Client: How does a small helical binder hold on to a surface that mixes positive charges, oily side chains and exposed backbone? My target is the ribonuclease P protein component from Bacteroidota.

Target sequence: MERPLSAVPDQQFPKRERLTSKKKIEELFKKGSSVYLYPFRLQYLPGPPADDARPEVLFSVSKRYFKRAVDRNLIRRRLREAYRTSRAELLGGVPPAKLPACVAFVYTAKEPLAFDLLKKKLILVWQRMLLQEEPPKSSSK

Starting binder, 71 residues: NEEESEEEKKEKMKRALKFKLIAFSKLIVQEYNIVKKYIKNGSSEEKIKNAVDEYPLIIEIYDKYYKQYKQ

A model of the two together, with the target as the first chain:
Amino acid sequence: MERPLSAVPDQQFPKRERLTSKKKIEELFKKGSSVYLYPFRLQYLPGPPADDARPEVLFSVSKRYFKRAVDRNLIRRRLREAYRTSRAELLGGVPPAKLPACVAFVYTAKEPLAFDLLKKKLILVWQRMLLQEEPPKSSSK
Amino acid sequence: NEEESEEEKKEKMKRALKFKLIAFSKLIVQEYNIVKKYIKNGSSEEKIKNAVDEYPLIIEIYDKYYKQYKQ
């Protein structure tokens, strides 16, 4: 029995939400800001997002803890699903000026986590990113 | 090209903020249950510490949206 076709194209995200530009990914990891909440490190560049207040997103899983590509791909798929099903909450009530332009979710745990826990942690680490308002820095140097 | 009234925009924002307050209140309860489960199951110190450290974060997020909601 086929499931209803309700997923976005490809079959997780619209193309505009996927961070695929090699140059932008390099900039993100070289110059981006970082926040951490187990199991996630978020790497992000300031916004606003280019279109429709939708950040471009990438999911990364380390070879260090997951030697098999099939295991990494499974985790990556679960992260995409956790993001897709949380997106309304992540973006809702947030002005586009306060959203990042792009974000990489880097999975740092040594084991797969239950989906409900992944979703909760993803929401919390996202909120930690939004809380990272730069305080005024007096000129001391 | 129908634009929402200013009152309609305020109501939508207020509703979104209310849902966030409810959602993060539920996360506090869920966090309690997660910490309790990890301790009872003998989970690693890292796992337990990460769970416990989330209480202040959830409260900080709630306070941020509560302040916005009051406006």

Consultant: Each part calls for different chemistry: opposite charges, nonpolar cover or hydrogen-bond partners. All structures and binding outcomes here are computed predictions, not laboratory measurements.

At the start, the binder's first helix runs from the target's G92 and G93 loop to its helical K120. The second helix lies against target K121, L124, Q127 and L131.

Client: What happens with M13L and K20Y, both in the first helix?

Consultant: The pair is expected to hurt badly, so the starting sequence remains the working design. Binder M13 rests on target G93, and K20 hydrogen-bonds to the backbone of target E89 and G92. With the replacements, no reliable bound arrangement emerges. A rigid tyrosine ring may fit poorly against that backbone, but its effect cannot be separated from the leucine's.

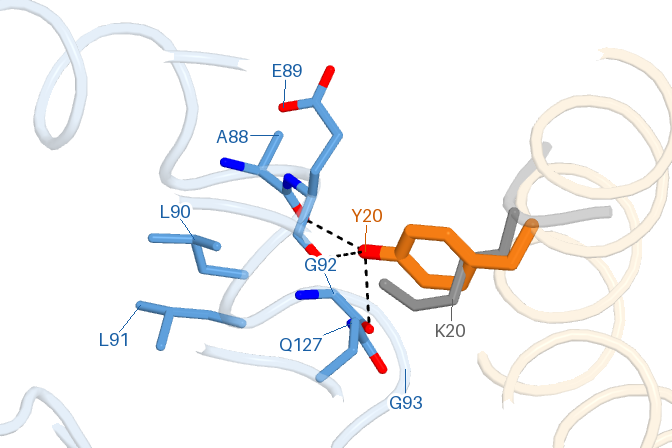
K20Y near target E89, G92 and Q127, with the old side chain gray, the new one orange and target residues blue. Here and below, any dashes link polar atoms that lie close in one sampled model; some don't hold up in repeat predictions, and the text doesn't count them.

Client: And K20S alone?

Consultant: That is expected to help, and it enters the working design. Serine gives up lysine's backbone hydrogen bonds and only grazes target A88 and G92. Binder F24 also loses its packing against target I123, as does L27 against K120. These losses don't explain the gain. Possibly lysine's charge is costly to shield from water here.

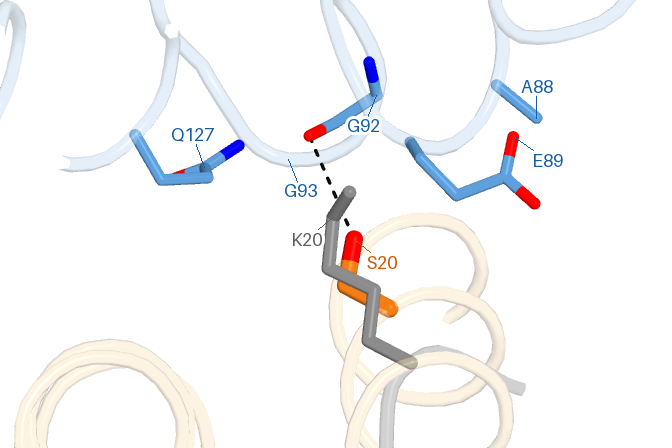
K20S beside target A88, E89 and G92.

Client: How about I34L in the first helix with N50E in the second?

Consultant: Together they are expected to help, and both carry forward. Binder I34 sits against target K120, whereas leucine just brushes L117 and K120. N50 has no lasting contact, while glutamate comes to the edge of target Y38 and K121. Binder L57 slips off target L37. A negative charge near the lysines plausibly contributes, though neither replacement is tested alone.

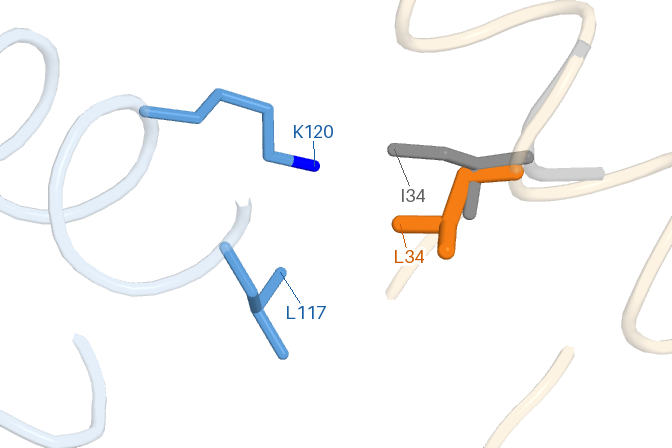
I34L beside target L117 and K120.

Client: What does E31Q do in the first helix?

Consultant: It is expected to hurt severely, so E31 stays. That glutamate forms a salt bridge with target K120, and with glutamine the binder has no dependable placement. Glutamine is nearly the same size and can still hydrogen-bond, which suggests that the negative charge itself matters.

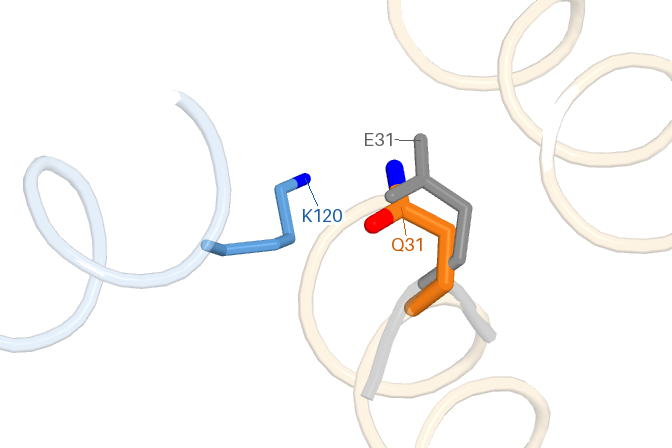
E31Q beside target K120, with the variant laid onto the earlier design's pose.

Client: What about M13L by itself?

Consultant: Leucine is expected to hurt, and the working design keeps methionine. Both side chains lie against target G93, so the contacts don't explain the difference. Glycine offers essentially bare backbone, and flexible, unbranched methionine may settle over it more easily.

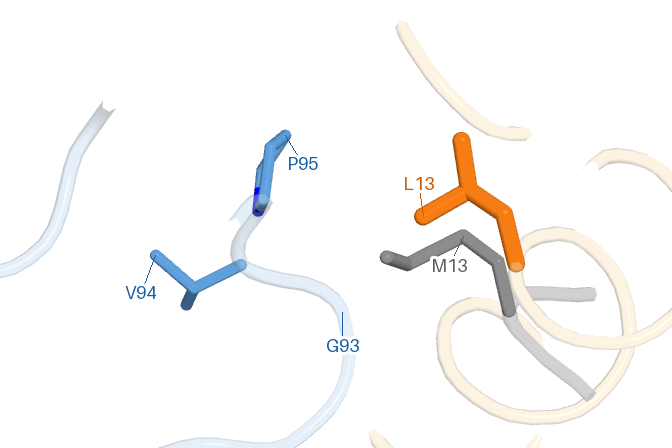
M13L near target G93, V94 and P95.

Client: Suppose the design carries L27T and I58L, one in each helix.

Consultant: That design is expected to hurt binding greatly and is set aside. Binder L27 leans on target K120 in the working design, and I58 covers target L124. After the replacements, the binding position is uncertain. Threonine shortens a nonpolar side chain and adds a hydroxyl, while leucine moves a branch point. Either could spoil the fit against the target helix.

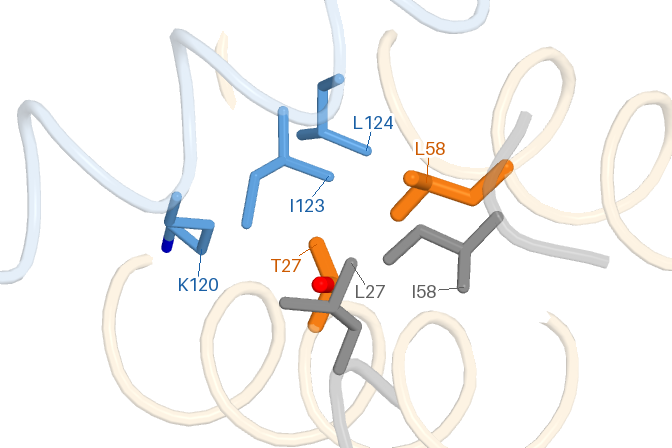
L27T and I58L near target K120, I123 and L124.

Client: And F19P, E31D and L34I, all in the first helix?

Consultant: These are expected to hurt heavily, and none is kept. Beforehand, binder F19 covers target A88 and E89, E31 pairs with K120, and L34 skims L117 and K120. Afterward there is no trustworthy complex to inspect. Proline tends to disrupt helices, and aspartate keeps the charge but shortens its reach. Both are reasonable suspects, without either being isolated.

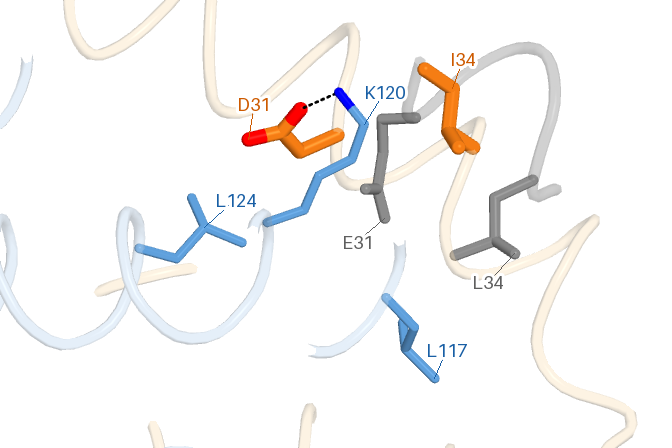
E31D and L34I near target L117, K120 and L124.

Client: What comes of M13W with the second-helix replacements E54V and Y65F?

Consultant: The combination is expected to hurt a great deal, leaving the working design unchanged. Binder M13 meets target G93, and E54 forms salt bridges with K120 and K121. Binder Y65 lies against target G93, V94 and Q127, hydrogen-bonding to that glutamine. The variant has no convincing docked position. It adds bulk at the loop, removes a negative charge and deletes tyrosine's hydroxyl, any of which might contribute.

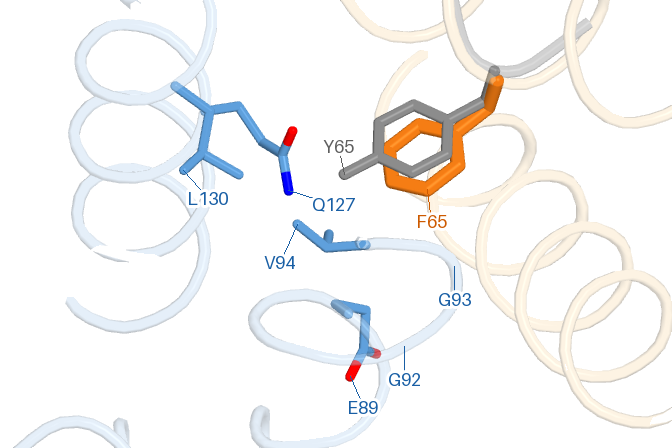
Y65F near target G93, V94 and Q127, with the variant laid onto the earlier design's pose.

Client: How do L17F and Q30R fare in the first helix?

Consultant: They are expected to hurt sharply, and both are dropped. Phenylalanine rests on target G93 just as leucine does. Binder position 30 trades a glancing contact with target K120 for one with D116. Such small shifts don't account for the outcome, although arginine might be unwelcome near the target's lysines.

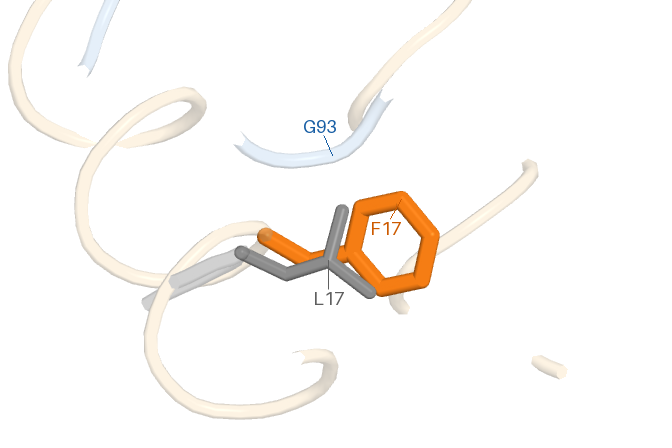
L17F beside target G93.

Client: What if F19K in the first helix accompanies I61L in the second?

Consultant: This is expected to hurt substantially, so neither carries forward. Binder F19 lies over target A88 and E89, and I61 meets Q127. The altered binder cannot be placed with confidence. Lysine could in principle pair with target E89, but it lacks the ring's broad packing surface. The changed branching at 61 could also be responsible.

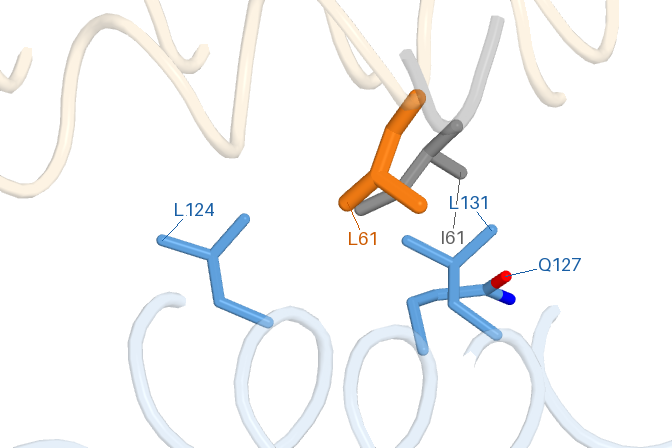
I61L near target L124, Q127 and L131.

Client: And A23F in the first helix?

Consultant: Phenylalanine here is expected to help, and it joins the working design. Alanine scarcely reaches target E89, while the ring packs against both E89 and I123. Binder L57 also regains target L37. As the only replacement, A23F earns the credit, probably by filling spare room and covering the nonpolar isoleucine.

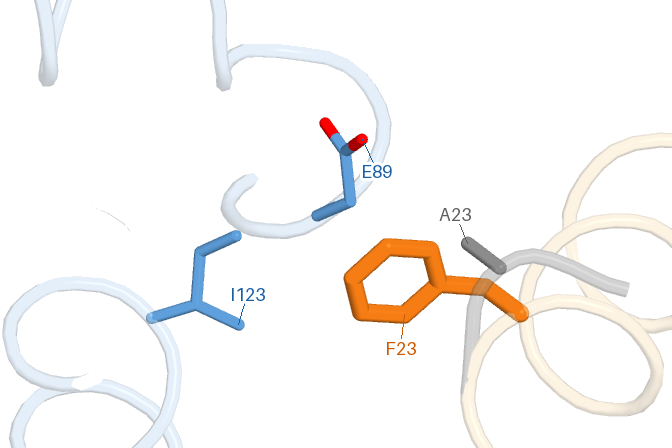
A23F beside target E89 and I123.

Client: What about A16N in the first helix, plus E50M and L57D in the second?

Consultant: That set is expected to hurt severely and is discarded. In the working design, binder A16 sits against target G92, E50 now forms a salt bridge with K121, and L57 contacts L37 and R128. No credible arrangement is predicted for the variant. Asparagine may crowd the loop, methionine cannot make the salt bridge, and aspartate puts charge where leucine supplies nonpolar packing. Their shares of the damage are unknown.

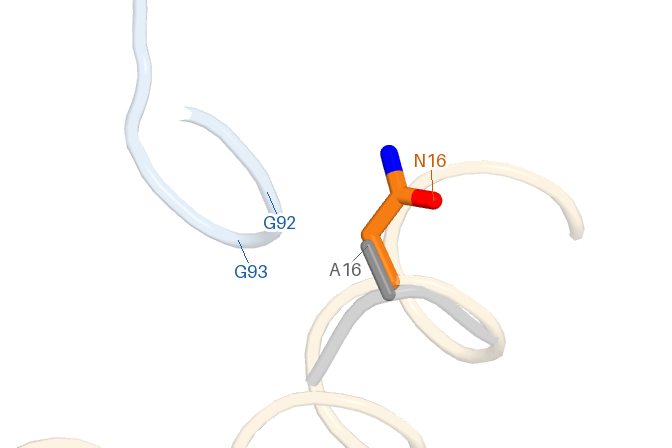
A16N near target G92 and G93, with the variant laid onto the earlier design's pose.

Client: How does a design with S20Q and Y38H in the first helix compare?

Consultant: It is expected to make little difference, so the working design stands. Where serine only skims target G92, glutamine hydrogen-bonds to the backbone of A88, E89 and G92 and nestles against E89 and G92. Neither residue at binder position 38 steadily touches the target. The new bonds may merely repay the cost of displacing water, or histidine may offset a gain.

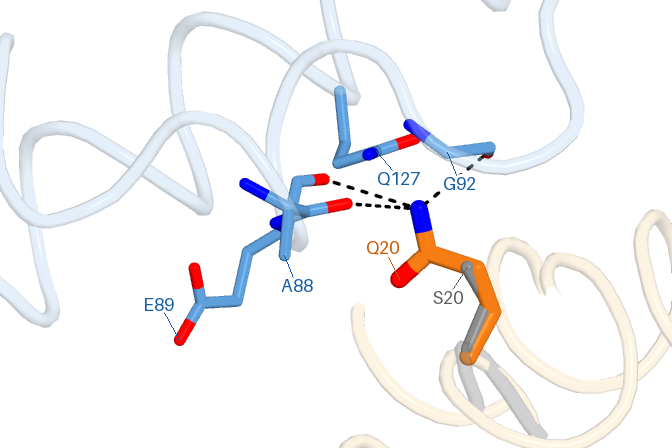
S20Q near target A88, E89 and G92.

Client: And L17F on its own?

Consultant: The larger side chain is expected to hurt, so L17 remains. Either residue lies on target G93, and the ring finds no new partner. Leucine may simply fit the loop better. The setback is smaller than with Q30R included, hinting that arginine adds harm, though the working design differs between those comparisons.

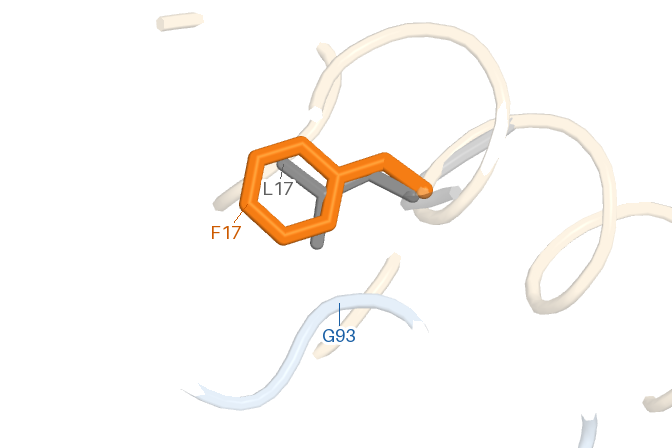
L17F next to target G93.

Client: What does E54V do alone?

Consultant: It is expected to hurt greatly, and glutamate stays. Binder E54 forms salt bridges with target K120 and K121 and also rests against K121, while valine makes only faint contact with L124. Binder E50 loses its bridge to K121 too, and distant L17 leaves target G93. I infer that E54 helps position the whole binder.

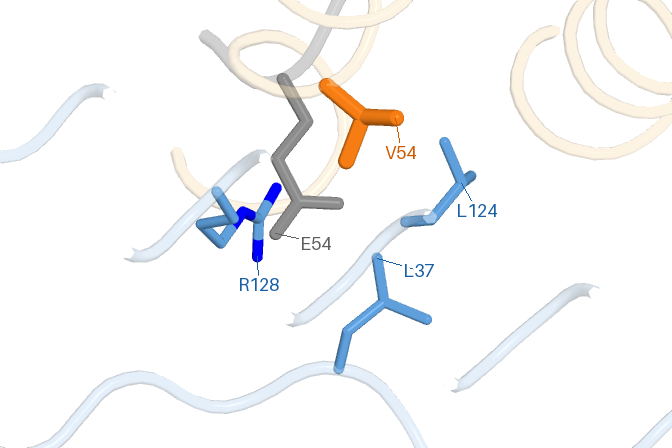
E54V near target L37, L124 and R128, with the old binder laid onto the new pose.

Client: What about S20Q and K36V in the first helix with P56K in the second?

Consultant: This combination is expected to help and becomes the working design. Glutamine again replaces serine's light touch with packing and hydrogen bonds to the backbone of target A88, E89 and G92. Binder positions 36 and 56 have no stable target contact before or after. Meanwhile, binder L27 loses target L124, L57 loses L37, and E54 loses its bridge to K120.

Since S20Q with Y38H changes little, glutamine cannot take sole credit. Removing proline may steady the second helix, but no design isolates that effect.

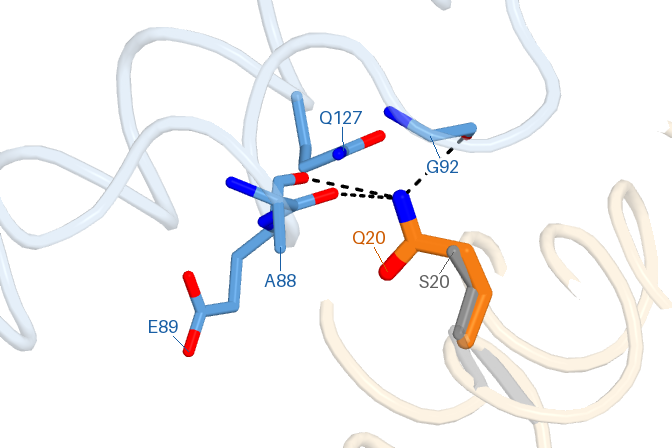
S20Q with target A88, E89, G92 and Q127.

Client: Which design is best overall?

Consultant: The one just described, which is predicted to be far better than the start and has a confidently modelled interface. It carries K20Q, A23F, I34L, K36V, N50E and P56K.

Final sequence: NEEESEEEKKEKMKRALKFQLIFFSKLIVQEYNLVVKYIKNGSSEEKIKEAVDEYKLIIEIYDKYYKQYKQ

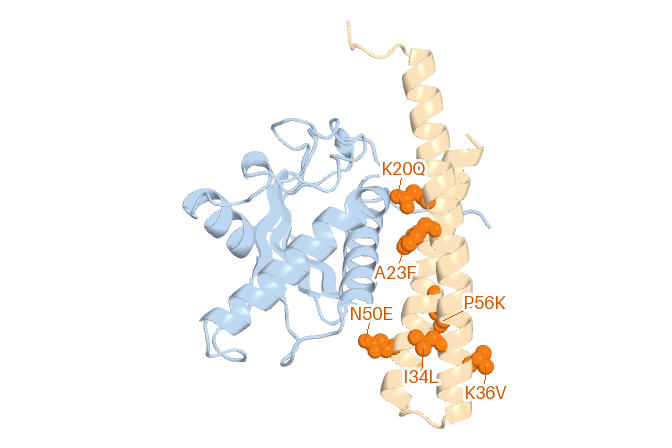
The whole final complex, with the target pale blue, the binder pale orange and side chains that differ from the start as orange spheres.

Client: So what does this target want from a binder?

Consultant: The predictions favor glutamates facing its lysines: binder E31 at target K120, and E50 and E54 at K121. Single replacements support E31 and E54 most clearly.

They also favor fitted nonpolar cover. Binder F19 lies over target A88 and E89, F23 and F24 meet I123, and I58 covers L124, with direct evidence for the ring at 23. Further along, binder L57 and I61 rest on target R128 and Q127, E60 meets L131, and K64 and Y65 hydrogen-bond to Q127.

At the glycine loop, the favored design keeps flexible M13, small A16 and aliphatic L17. Position 20 accommodates a neutral polar residue, either serine or a glutamine long enough to reach the target backbone.

The predictions argue against neutralizing binder E31 or E54, and against leucine at 13 or phenylalanine at 17. Proline within a contact helix, added positive charge near the target's lysines and polar replacements at nonpolar packing positions also look risky, though that evidence comes only from combined replacements.